User: The target is an archaeal HTH-type transcriptional regulator: MKMESIESEFTKFCITSGKGYGLDSLSSKLFSIIYLESSEIALDQLAKITGYSLASVSNKMRLLESFGMVQRIKKPGSKKVFYYMEKDVIKLTKMHFEKIIQAEIEPAKQMMPELITKFKTKKLNKKDKTKLGIIKNYYKQMLGVEEIMIDMIQKLDKLK

The starting minibinder has 66 residues: MKFSKEFKIFLKIFFIMMALSTLFKKFFKGKNSSNFKNDKEFKKELKKLLKKFDEALEELKELKKN

Predicted structure:
Amino acid sequence: MKMESIESEFTKFCITSGKGYGLDSLSSKLFSIIYLESSEIALDQLAKITGYSLASVSNKMRLLESFGMVQRIKKPGSKKVFYYMEKDVIKLTKMHFEKIIQAEIEPAKQMMPELITKFKTKKLNKKDKTKLGIIKNYYKQMLGVEEIMIDMIQKLDKLK
Amino acid sequence: MKFSKEFKIFLKIFFIMMALSTLFKKFFKGKNSSNFKNDKEFKKELKKLLKKFDEALEELKELKKN
Repeated sequence: MKMESIESEFTKFCITSGKGYGLDSLSSKLFSIIYLESSEIALDQLAKITGYSLASVSNKMRLLESFGMVQRIKKPGSKKVFYYMEKDVIKLTKMHFEKIIQAEIEPAKQMMPELITKFKTKKLNKKDKTKLGIIKNYYKQMLGVEEIMIDMIQKLDKLK
Repeated sequence: MKFSKEFKIFLKIFFIMMALSTLFKKFFKGKNSSNFKNDKEFKKELKKLLKKFDEALEELKELKKN
């Protein structure tokens, strides 16, 4: 008879759930391991536990960090890389979307209105008129995406 | 650790948000560049994921009623 650990059961659940939303197995496995850790965990320990190469795990962890899902912890006097994950899933999800807004949307909001205004009154050839239209549509869609993210964050806030 | 029904719904919400983030990142990176034809595919996937998010929120609200 094969005994199942809490970690194994949780990892299996995360992989199955993540697959249904297009998440790869390594990302789901890393999530399951880090979430169950009470303290930060070293990158090399994650590679050991998962059985994946250090390079593969490092790449995935940098991706997760870029989305605000994990926090890189620097320890004085150590060159080792550590990671920690917020355990409140609602808070973690909000941090994730807030990171995307700050990294992708806010910079564009500072730049694109000036660009559009600069060319709005100019005499444009047909090609440039089409390009300006594409830029304006992208900006409109980006603002719609931001509104959706903010609405979702507000809905999550009401649950707590 | 206990895997309550409420916790499973929270993880569903998290994974839906992950899928949305992947979709938005493709939009921001320009790989799915915003031309008139690509807007339809983006909107279709977005509507699908938003529906799943709202359904998961309703499931959670139903659990908290009792």

Where does it sit?

Reply: On a largely helical, hydrophobic surface. The binder's first helix runs from target F10 and F31 past F97 to Y138, while its second lies along target V145 to L159. All structures and binding outcomes here are computed, with none measured. Each mutant is compared with the parent sequence, the best design so far.

User: What do F7→W, K12→F and F27→R do to the binder?

Reply: Predicted affinity is about unchanged. W7 keeps the contacts with target F10 and Y35 and adds a hydrogen bond to Y35, while F12 only grazes the surface. R27 trades packing against target Y138, Q141 and M142 for a hydrogen bond to Q141, so gains and losses may cancel.

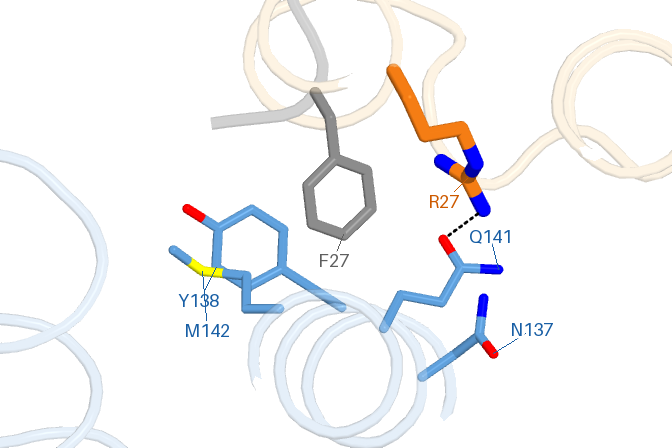
F27→R near target Y138, Q141 and M142, with the old side chain gray, the new orange and target residues blue. Here and below, any dashes link polar atoms that lie close in one sampled model; the discussion ignores those that don't recur across predictions.

User: And L20→F, F28→N and K29→F?

Reply: This mutant is predicted to bind about as well. F20 reaches beyond target F97 and M152 to V145, I148 and M149. N28 gives up hydrophobic contacts but hydrogen-bonds to target E104 and Y138. Neither side chain at binder position 29 finds a lasting partner.

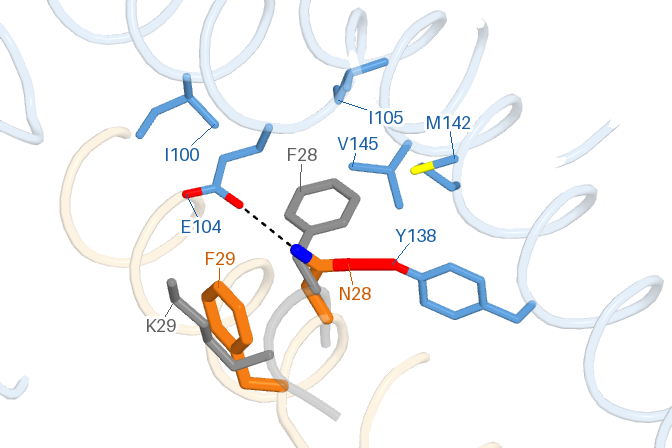
F28→N and K29→F near target E104, I105, Y138 and M142.

User: What about F14→E, F24→Y and F42→Y?

Reply: It is predicted to bind worse. No reliable pose emerges, so the new contacts are unknown. F14 normally rests among target F31, M69 and L92, where burying a charge is probably costly, though either tyrosine could also contribute.

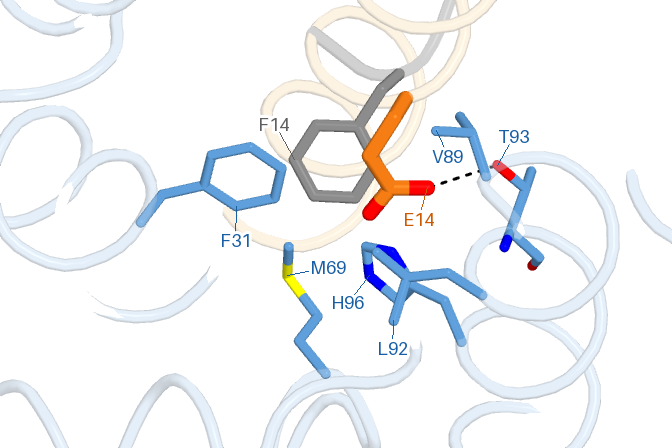
F14→E with target F31, M69 and L92.

User: S34→D with L57→F?

Reply: Predicted binding hardly moves. D34, in a binder loop, has no stable contact. On the second helix, F57 adds target L159 to its K155 contact, but binder K64 loses its hydrogen bond to the L159 backbone.

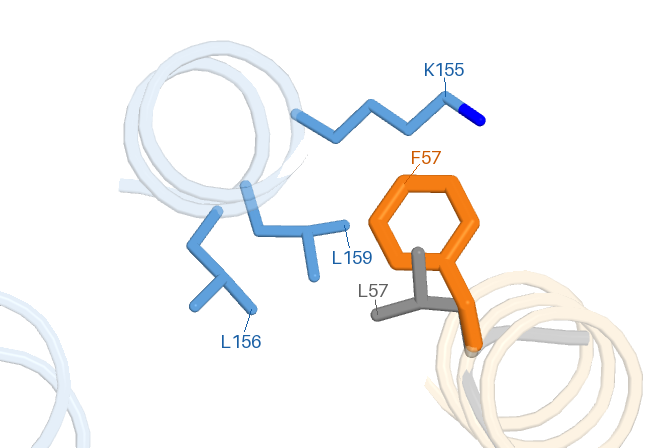
L57→F beside target K155, L156 and L159.

User: What does L20→V do alone?

Reply: Predicted affinity increases, and this becomes the parent sequence. Valine touches the same target F97 and M152. Binder F7, F14 and M17 gain contacts with target V89, T93 and L156 respectively, although F27 and F28 shed some packing. The smaller side chain may let the first helix settle differently.

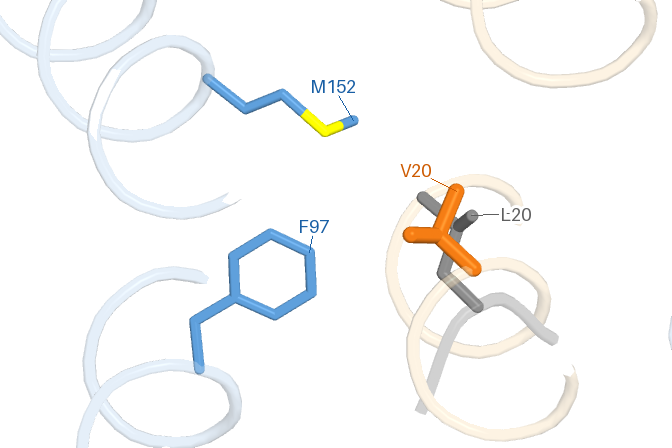
L20→V beside target F97 and M152.

User: And I16→W?

Reply: The mutant is predicted to bind far more weakly. I16 lies against target Y21, whereas tryptophan meets F97 and M152 instead. Binder F10 also changes partners, suggesting that the bulky ring disturbs the seating of the helix.

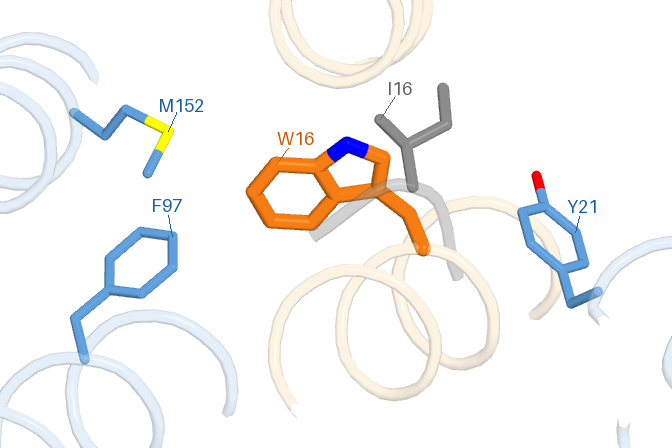
I16→W with target Y21, F97 and M152.

User: How about F10→L, L46→F and L49→M?

Reply: Predicted affinity stays level. Binder L10 still covers target V89 and I90, so a ring seems optional there. F46 makes fuller contact with target I148 and reaches V145, while M49 merely brushes target Y21, as leucine does.

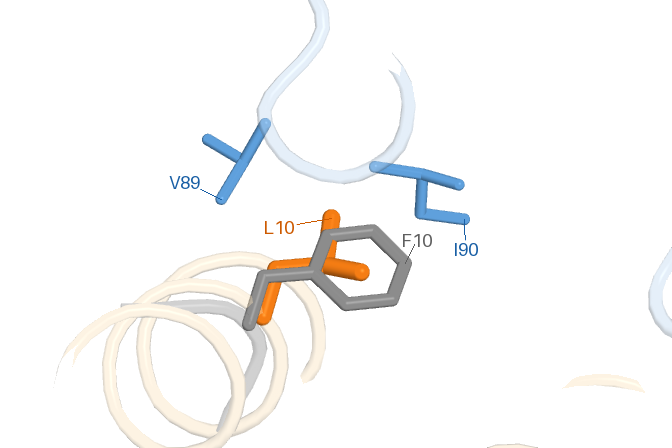
Binder F10→L beside target V89 and I90.

User: What happens with F15→M?

Reply: Predicted affinity decreases. F15 lies over target S17, G18, Y21 and L23; methionine keeps Y21 but otherwise shifts to C14 and F31. A flat ring probably covers the small serine and glycine better than a flexible chain can.

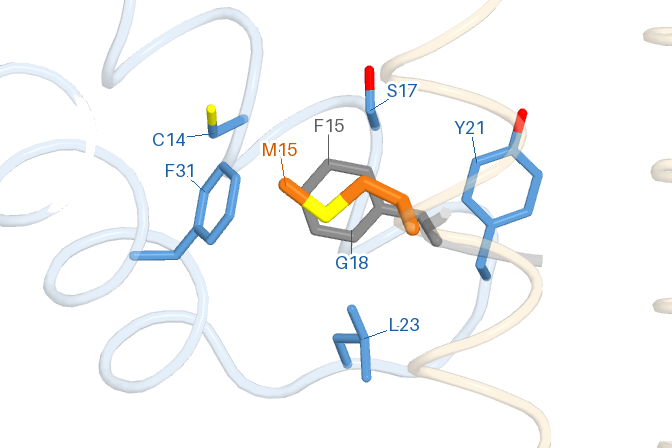
F15→M among target C14, S17, G18, Y21 and F31.

User: M17→F, S21→V and F28→L?

Reply: This combination is predicted to bind far worse. F17 loses methionine's contact with target F97, V21 cannot make serine's hydrogen bond to target H96, and L28 no longer reaches target Q141 or V145. Any of these losses could matter.

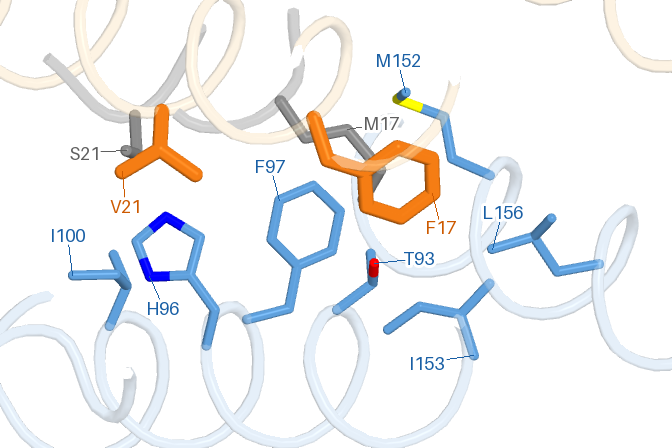
M17→F and S21→V near target T93, H96, F97 and M152.

User: What about F10→L with F24→Q?

Reply: There is little predicted difference. Binder L10 retains target V89 and I90, and Q24 retains target V145 and M149. Glutamine's methylene groups may partly stand in for the ring.

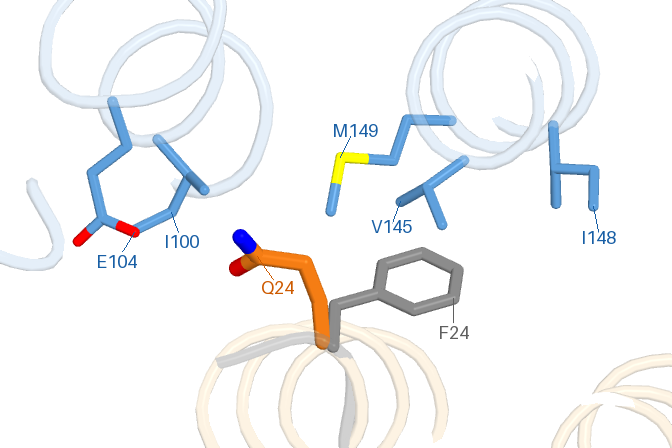
F24→Q near target V145 and M149.

User: And F7→L, F14→Y and F28→L?

Reply: The mutant is predicted to bind more weakly. L7 keeps target Y35 but loses target F10 and V89, and L28 loses target Q141, M142 and V145. Y14 keeps most neighbors but brings a hydroxyl into a mainly nonpolar pocket. The effects cannot be separated.

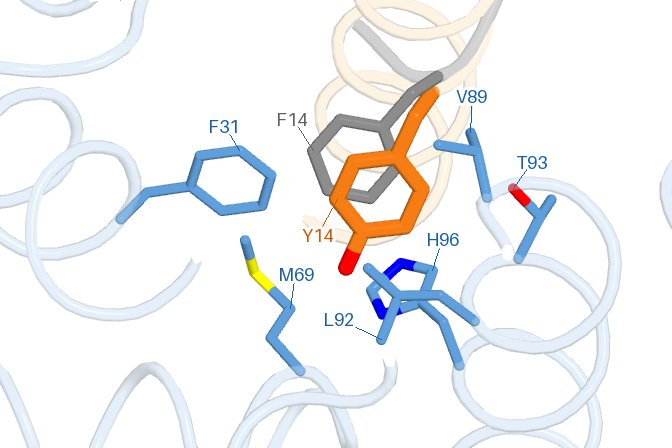
F14→Y among target F31, M69, L92 and H96.

User: F10→Y with D39→E?

Reply: This pair is predicted to bind more tightly, and both mutations join the parent sequence. Y10 keeps target V89 and I90. Where D39 only skims target Q141, E39 rests against it and hydrogen-bonds to target N137. Glutamate's extra reach is a plausible cause, but neither mutation is tested alone.

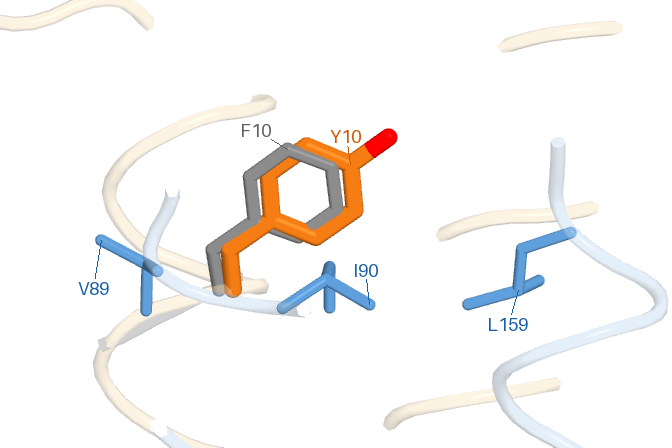
Binder F10→Y with target V89, I90 and L159.

User: What do F7→L, F14→N and E39→I do?

Reply: Predicted affinity decreases sharply. N14 keeps target F31 but loses M69, L92 and T93, probably leaving the pocket underfilled. I39 also forfeits the hydrogen bond to target N137, and L7 loses target V89.

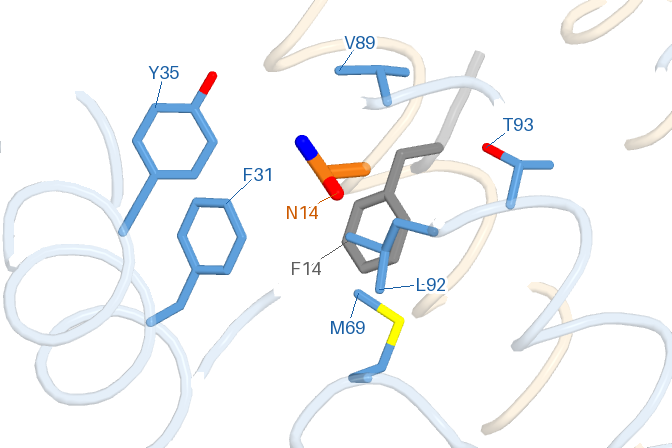
F14→N with target F31, M69, L92 and T93.

User: How about F15→Y and F53→W?

Reply: It is predicted to bind worse, even though Y15 keeps its neighbors and adds a hydrogen bond to the target C14 backbone. W53 exchanges target K155 for T93, while binder F14 loses T93 and binder M17 changes partners. Crowding by tryptophan is possible, as is a cost of burying the hydroxyl.

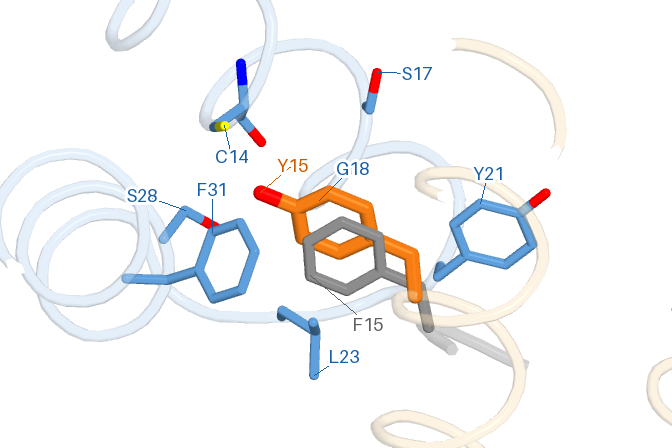
F15→Y near target C14, S17, G18 and Y21.

User: K31→M?

Reply: Predicted binding is essentially the same. This binder loop position goes from having no consistent partner to touching target Y138, a contact perhaps too peripheral to matter.

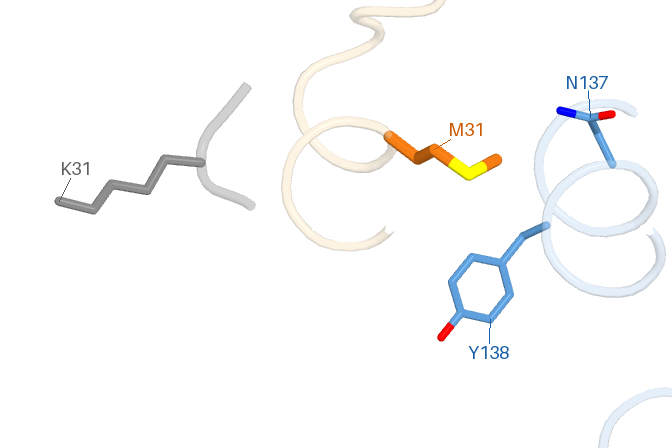
K31→M near target N137 and Y138, with the old binder laid onto the new pose.

User: And F7→W with N35→P?

Reply: Weaker binding is predicted. W7 holds target F10 and Y35 but loses V89. P35 newly meets target Y138, while binder E39 switches its hydrogen bond from target N137 to Q141. Since W7 is tolerated in an earlier combination, proline may be reshaping the loop, though that is unproven.

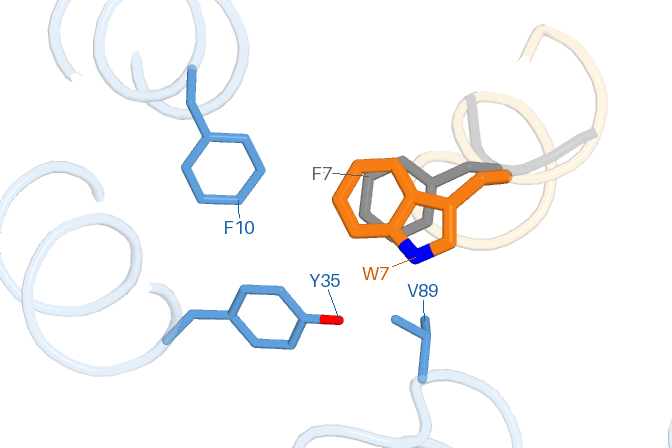
F7→W beside target F10, Y35 and V89.

User: What does F3→I do?

Reply: It leaves predicted affinity about where it is. Either side chain at this binder loop position touches target F10, so an aliphatic group appears sufficient.

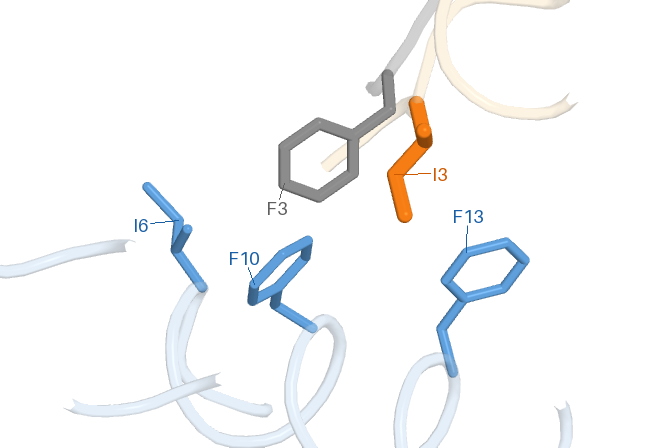
F3→I near target I6, F10 and F13.

User: L11→I, K25→R and L57→F?

Reply: The mutant is predicted to bind better and becomes the parent sequence. I11 and F57 keep their predecessors' partners. R25 retains target F67 and the salt bridge to E104, adding hydrogen bonds to the side chain and backbone of target S66. Arginine's broad guanidinium group may explain the gain, but it is not tested alone, and binder K52 also gains a hydrogen bond to the target G20 backbone.

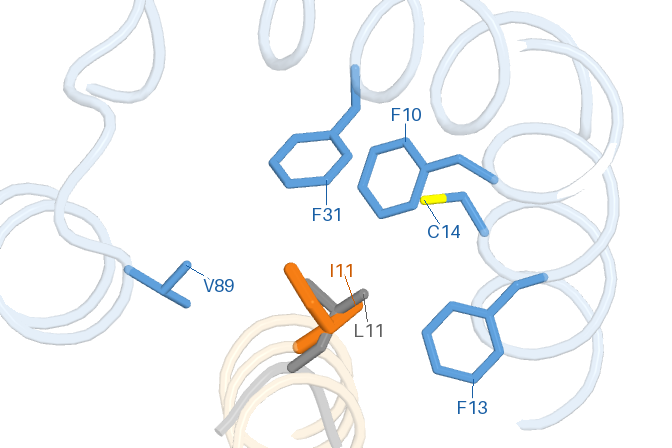
L11→I among target F10, F13, F31 and V89.

User: And F3→I with N32→R?

Reply: Predicted affinity holds steady. I3 again preserves the contact with target F10, and binder loop position 32 stays disengaged with either residue.

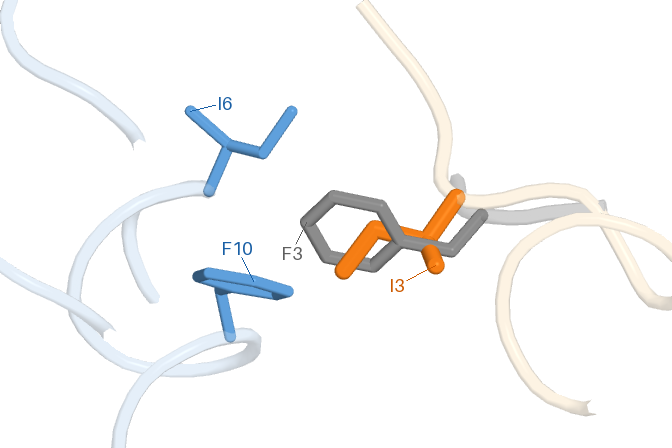
F3→I beside target I6 and F10.

User: Which design comes out best overall?

Reply: The one carrying F10→Y, L11→I, L20→V, K25→R, D39→E and L57→F: MKFSKEFKIYIKIFFIMMAVSTLFRKFFKGKNSSNFKNEKEFKKELKKLLKKFDEAFEELKELKKN

It is predicted to bind far more tightly than the start, with a confidently modelled interface.

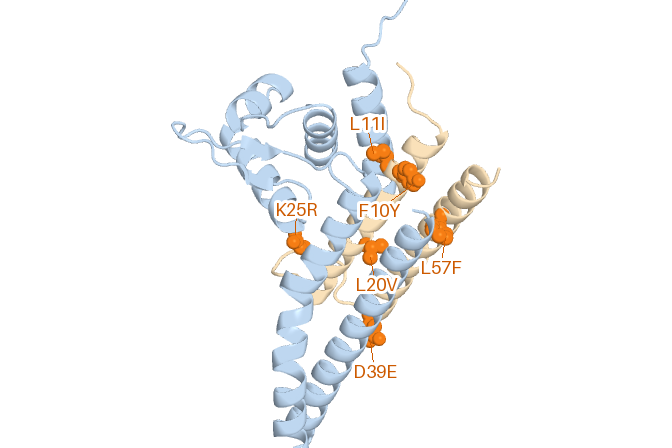
The final complex, with the target pale blue, the binder pale orange and side chains that differ from the start as orange spheres.

User: So what does this target want from a binder?

Reply: The predictions favor a hydrophobic first helix with carefully sized side chains. That means phenylalanine at 14 for the target's F31, M69 and L92 pocket, phenylalanine at 15 over target S17 and G18, isoleucine at 16 against target Y21, and methionine at 17 and a small valine at 20 beside target F97.

Around that core, the favored designs have well-placed polar groups: S21 for target H96, R25 for target S66 and E104, and E39 for target N137. Binder positions 3, 10, 24 and 31 tolerate the substitutions tried.

The predictions disfavor tryptophan at 16 and methionine at 15. With less certainty, because the evidence comes from combined mutations, they also argue against polar groups at 14, leucine at 7 or 28, extra bulk at 17 or 53, and losing the serine at 21. An added contact alone does not ensure higher predicted affinity.